Editing a minibinder against a bacterial DUF5678 domain-containing protein

Target sequence: MSKKELFEKNLVLTTEFSRYVLEHPEVAEQIPKDAVVVILPEYDQEIAGENLKVAEARREKNQPMILVRVKRLAPPRKSRLIRPIVEMVPA

Starting binder sequence: DEEDELELLLDINNEIIKYLKDKDGKIKDLKEKIEKLFNQIMEADPDAKFEVEEFFDEFADALEYKKQ

Predicted starting complex, target first:
Amino acid sequence: MSKKELFEKNLVLTTEFSRYVLEHPEVAEQIPKDAVVVILPEYDQEIAGENLKVAEARREKNQPMILVRVKRLAPPRKSRLIRPIVEMVPA
Amino acid sequence: DEEDELELLLDINNEIIKYLKDKDGKIKDLKEKIEKLFNQIMEADPDAKFEVEEFFDEFADALEYKKQ
């Protein structure tokens, strides 16, 4: 996996986790303010391994670590166009 | 440096959680902190600009909803 692919996939995971926490604020109650939060996709061990490596390197003494295990992502959203009008401009 | 980019993503999650736990937190302050983190990401990886702008647009409405 390229460095760019790793980052892009993690950007997706980060944005989806942020959205989930905003929709489910009770999750924030489970996470200490000073915790290292690491996202571990179960479907991609290369990503999970790199994310854990970075989190461990960053973790300070006595700092809690919270693991967010993600079994799968929902499919991407459908088109947001609502009843578009399609017109031809003749040659 | 890839490790720096991933660490910046960790910081984004941390700032969001801090905001949600702060009863007096202001969305303006959170947006400013996240914008700084994303600017650091774009300096490290200029190709990330599109994802950052898309994230911010989707995110702003959700933040206001949850704090009110």

The site was largely helical, with hydrophobic target residues such as Phe7, Leu11, Val21 and Leu22 bordered by charged ones, including Lys4, Arg19 and Arg58. The 68-residue, three-helix binder met it mainly through helices 1 and 3. All structures and binding effects here were computed, not measured.

Each design below edited the binder sequence of the current lead, initially the starting binder, and was compared with it.

1. Glu5Lys with Leu63Tyr left computed binding about the same. Glu5 in helix 1 had rested on target Phe7, and Leu63 in helix 3 on target Leu22. The edited binder could not be placed reliably, so its contacts were unknown.

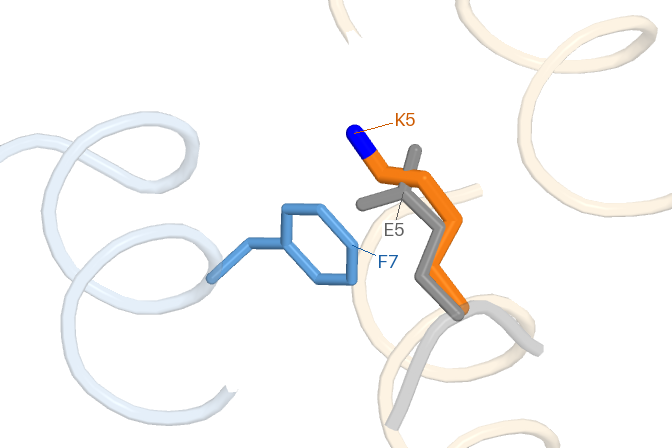
Glu5Lys near target Phe7, with the old side chain gray, the new one orange and target residues blue. Throughout, dashed lines are the polar contacts of just the one model drawn; the text goes by what most predictions agree on, which may be fewer bonds.

2. Glu3Met with Lys66Trp made little difference in silico. Met3 found no steady partner. Trp66 lay across target Leu22, Glu23 and Pro25 but lacked Lys66's hydrogen bond to the Leu22 backbone, so the extra packing may have been offset by lost polar contacts.

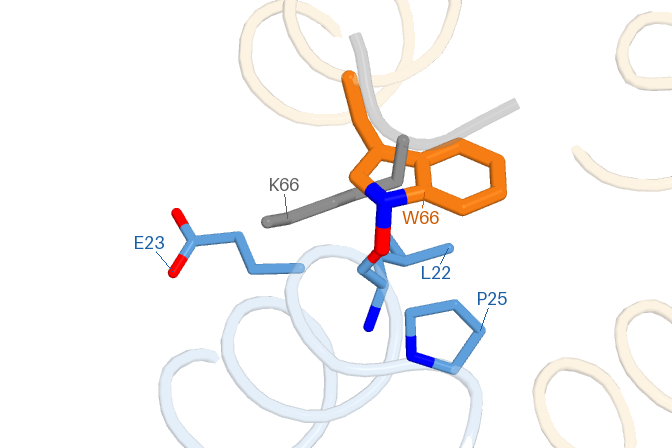
Lys66Trp near target Leu22, Glu23 and Pro25, with the old binder laid onto the new pose.

3. Lys21Glu with Glu58Trp was predicted to impair binding. Lys21 had hydrogen-bonded to the backbone of target Ala28 and Ile31, and Glu58 had formed a salt bridge with target Arg19. The new pose was uncertain, but glutamate cannot donate to backbone carbonyls and tryptophan carries no charge, so either edit could have hurt.

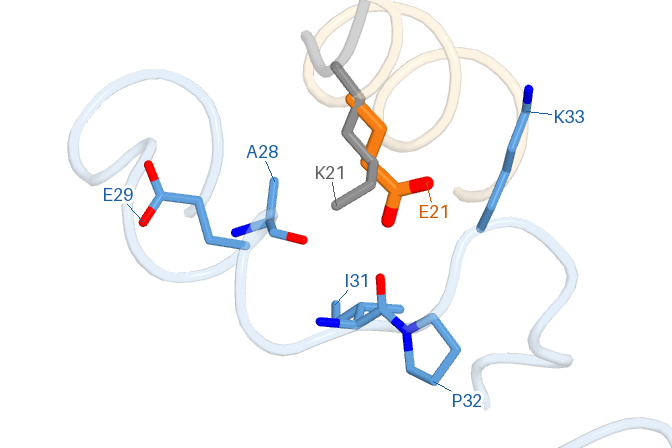
Lys21Glu near target Ala28, Ile31 and Lys33.

4. With Glu3Asp and Lys18Arg, predicted affinity hardly moved. Asp3 made no lasting contact. Arg18 gained a salt bridge to target Asp34, while binder Lys66 lost its hydrogen bond, possibly an even trade.

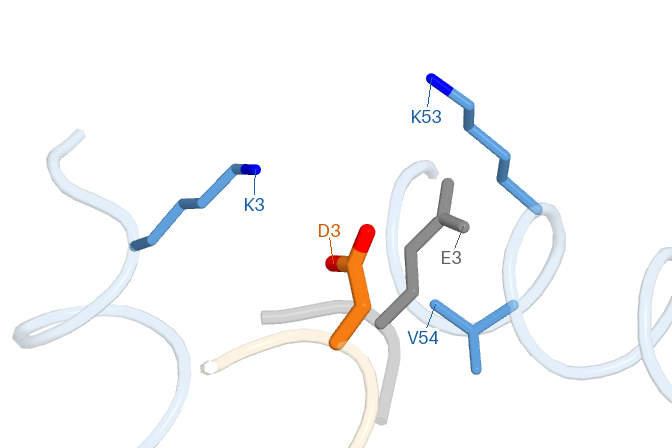
Glu3Asp near target Lys3, Lys53 and Val54.

5. Ile17His with Phe38Trp gave a poorer predicted binder. Ile17 had packed against target Ile31, while Phe38 in helix 2 had only grazed target Leu11. No dependable pose emerged; polar histidine at a hydrophobic contact or crowding by tryptophan might have been responsible.

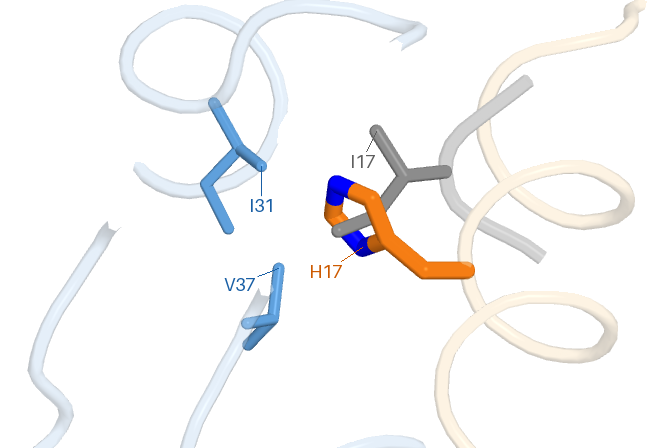
Ile17His near target Ile31 and Val37.

6. Glu58Asp had no clear effect on computed binding. The shorter acid still reached target Arg19, suggesting that either side-chain length could serve this salt bridge.

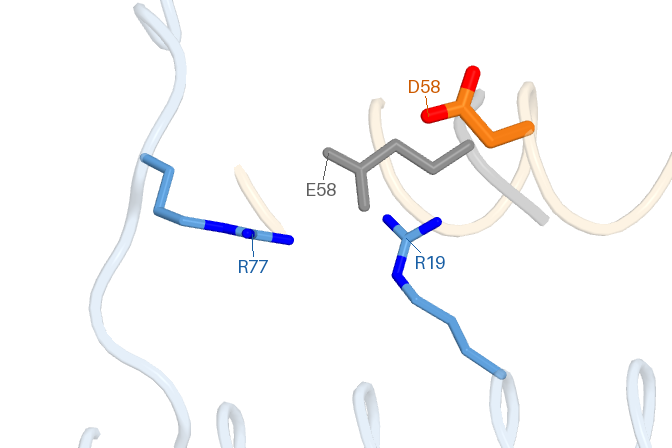
Glu58Asp near target Arg19 and Arg77.

7. Leu10Met was expected to enhance affinity and became the current lead. Leu10 in helix 1 had only brushed target Val37, Val54, Ala55 and Arg58, whereas Met10 settled against Ala55 and Arg58. Its longer, flexible chain probably filled space that branched leucine could not. Binder Ile12 and Ile16 also gained packing, although Asn13 lost its hydrogen bond to target Ser18.

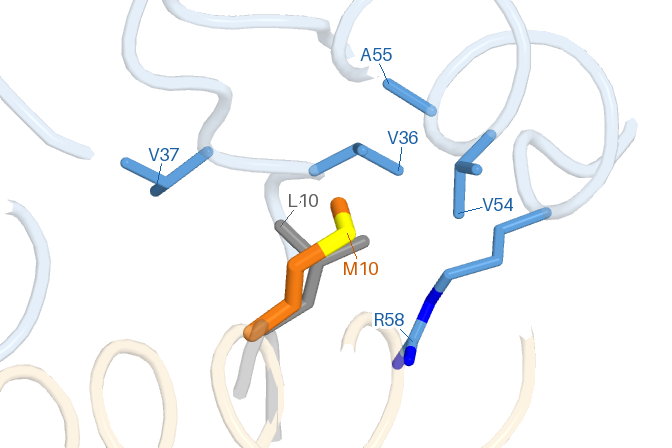
Leu10Met near target Val37, Val54, Ala55 and Arg58.

8. Glu2Met performed on a par with the current lead in silico. Met2, at the start of helix 1, kept the contact with target Lys3 and added target Leu6, but this peripheral packing was evidently not enough.

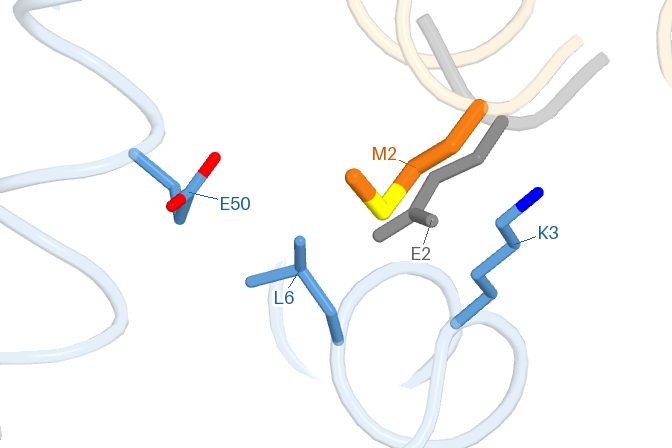
Glu2Met near target Lys3, Leu6 and Glu50.

9. After Asp47Glu, computed binding held steady. Asp47, in the loop before helix 3, had formed a salt bridge with target Lys4, which Glu47 scarcely reached. That ion pair apparently contributed little.

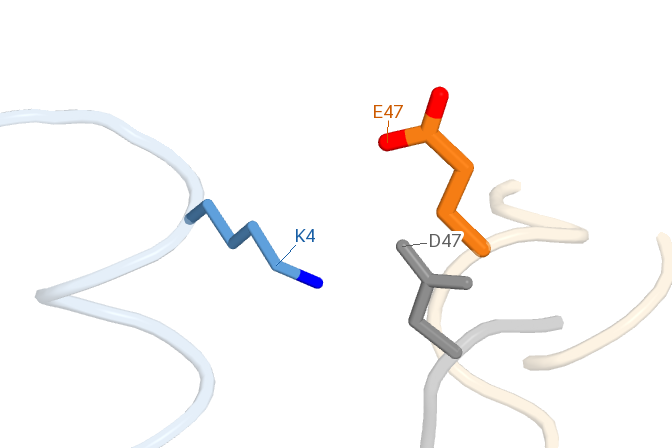
Asp47Glu near target Lys4.

10. Leu9Asn with Leu20Lys was predicted to impair binding severely. Leu9 had nestled among target Phe7, Asn10, Leu11 and Thr14, and Leu20 against target Val21 and Ala28. The pose became unreliable. Making two hydrophobic contacts on helix 1 polar was the likely cause, though their shares could not be separated.

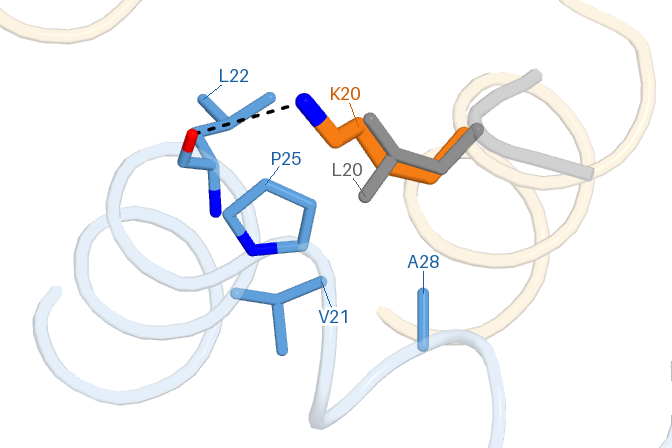
Leu20Lys near target Val21, Leu22, Pro25 and Ala28.

11. Glu51Ser with Phe55Asn outperformed the current lead in silico and replaced it. In helix 3, Ser51 traded packing on target Leu11 for a hydrogen bond to target Glu8, an acid that Glu51 had sat close to in the starting design. Asn55 gave up phenylalanine's contact with target Ser18, but packed against target Leu11 and Thr15 and hydrogen-bonded to the latter. Small polar side chains seemed to suit this patch, although neither edit was tested alone.

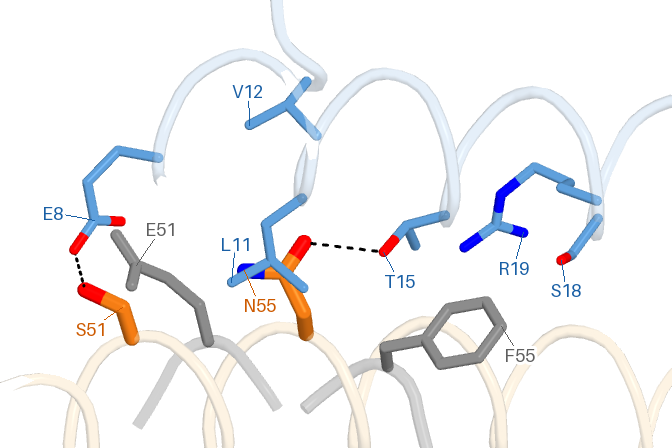
Phe55Asn and Glu51Ser near target Glu8, Leu11, Thr15 and Ser18.

12. With Ile12Tyr and Lys21His, computed binding went down sharply. Ile12 had leaned on target Thr14, and Lys21 had bonded to the backbone of target Ala28 and Ile31. No trustworthy pose was available. Tyrosine may have been too bulky, or histidine, like glutamate earlier, may have been unable to replace lysine's long, positive side chain.

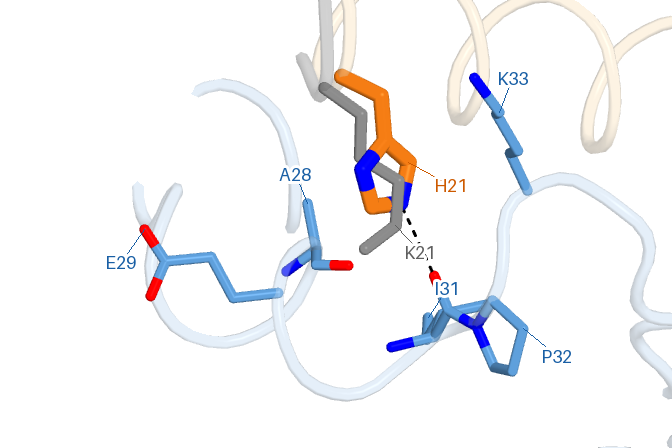
Lys21His near target Ala28, Ile31, Pro32 and Lys33.

13. Glu2Met with Glu3Arg was neither a better nor a poorer predicted binder. Met2 exchanged a salt bridge with target Lys3 for added packing on target Leu6 and Phe7, perhaps of similar worth. Arg3 only skimmed target Val54 and Ala57.

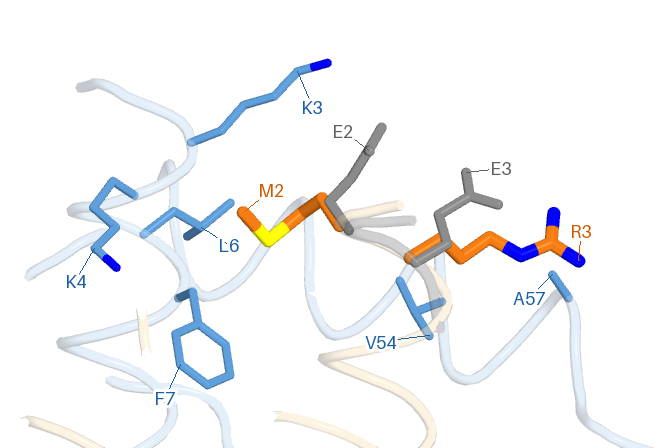
Glu2Met and Glu3Arg near target Lys3, Leu6, Phe7 and Val54.

14. Glu5Met with Asp11Glu was expected to reduce affinity. Met5 still touched target Phe7, and Glu11 kept the salt bridge to target Arg58. However, binder Glu7 lost its backbone hydrogen bond with Arg58, and binder Glu3 came near the like-charged target Glu50, hinting at an unfavorable shift of helix 1.

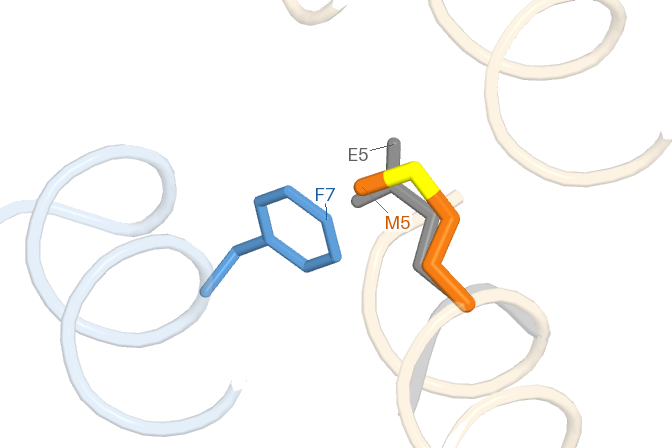
Glu5Met near target Phe7.

15. Ile16Val with Phe59Leu gave a far better predicted binder, which became the current lead. Val16 touched only target Leu22, where isoleucine had also met Ser18 and Val21, and Leu59 kept phenylalanine's contact with target Ser18. Binder Asn13 regained its hydrogen bond to Ser18 and binder Leu20 reached Leu22, while two contacts with target Arg19 disappeared. The smaller side chains may have let the helices seat better, though the contacts did not explain so large a gain.

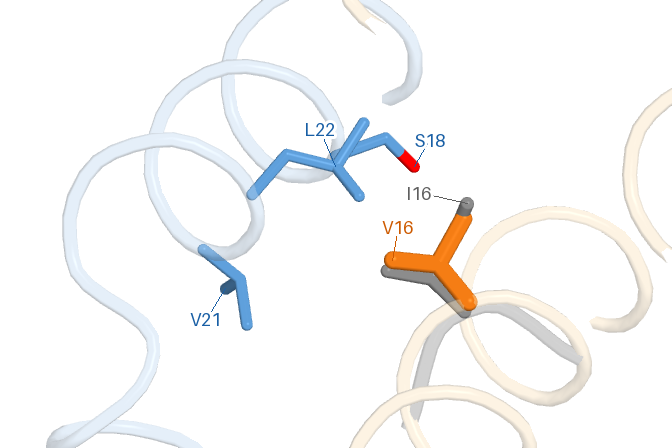
Ile16Val near target Ser18, Val21 and Leu22.

16. Met10Tyr with Asn55Gln underperformed in silico. Tyr10 kept target Arg58 but lost Ala55, and Gln55 reached target Val12 but lost the hydrogen bond to Thr15. Binder Glu7, Ile12 and Asn13 also shed contacts, suggesting that one or both larger residues disturbed the fit.

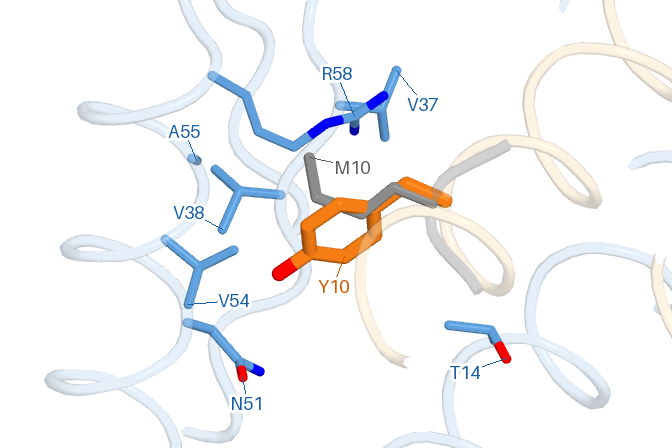
Met10Tyr near target Val54, Ala55 and Arg58.

17. For Glu2Met with Ala48Val, computed binding went up, and the design became the current lead. Met2 lost the salt bridge to target Lys3 but packed against it and target Leu6 and Glu50. Val48, in the loop, met target Phe7 as alanine had, with more hydrophobic surface to offer. Glu2Met had been neutral before, which pointed toward Val48, but the background had changed and valine was never tried alone.

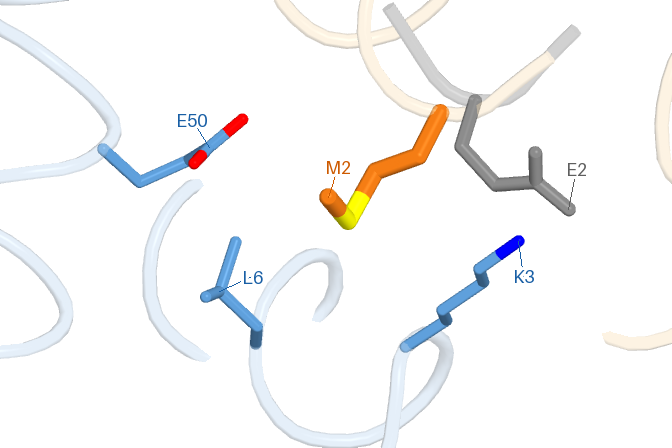
Glu2Met near target Lys3, Leu6 and Glu50.

18. Asn14Asp with Asp47Glu left expected affinity essentially unchanged. Asp14 turned a glancing contact with target Arg58 into a salt bridge, perhaps redundant because binder Asp11 already supplied one. Position 47 stayed at the fringe of target Lys4.

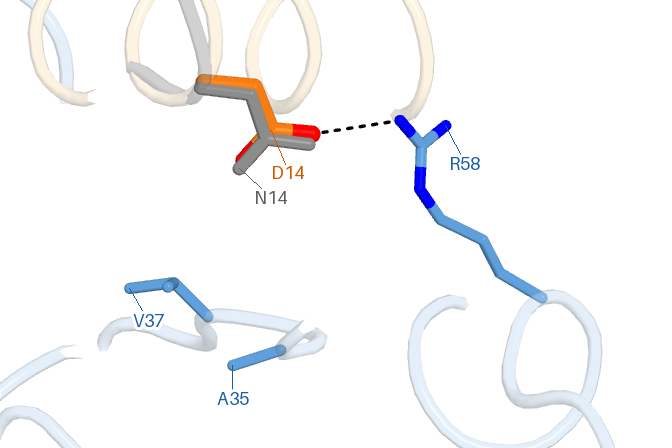
Asn14Asp near target Ala35, Val37 and Arg58.

Design 17 was the best overall, a far better predicted binder than the start, with a confidently modelled interface. It carried Glu2Met, Leu10Met, Ile16Val, Ala48Val, Glu51Ser, Phe55Asn and Phe59Leu.

Final binder sequence: DMEDELELLMDINNEVIKYLKDKDGKIKDLKEKIEKLFNQIMEADPDVKFSVEENFDELADALEYKKQ

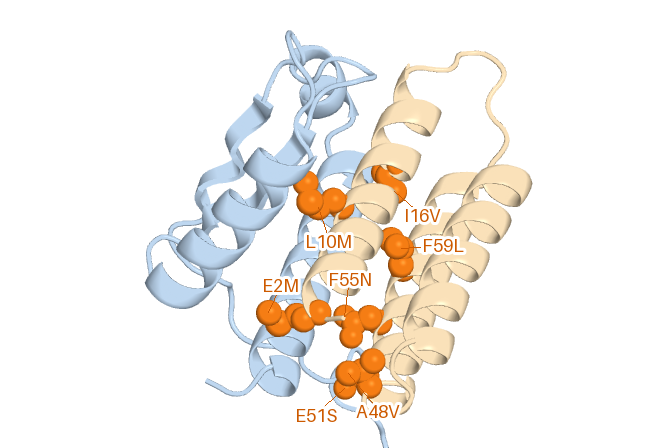
The final complex, with the target pale blue, the binder pale orange and side chains that differ from the start as orange spheres.

The predictions favored a hydrophobic face on binder helix 1: Leu9 between target Phe7 and Leu11, Ile12 on target Thr14, Ile17 on target Ile31, Leu20 on target Val21 and, with the best individual evidence, flexible Met10 against target Ala55 and Arg58. They also favored modest aliphatic residues at binder positions 16, 48 and 59, facing target Leu22, Phe7 and Ser18 respectively. The preferred polar arrangement had binder Lys21 bonding to the target backbone, binder Asp11 paired with target Arg58, and small hydrogen-bonding residues at binder positions 51 and 55 for target Glu8 and Thr15.

Most of this evidence came from paired edits, but it argued against making the hydrophobic face polar, replacing binder Lys21, or putting bulky rings at binder positions 10 and 12. Extra salt bridges and edits at binder positions 3 and 47 brought no clear predicted benefit.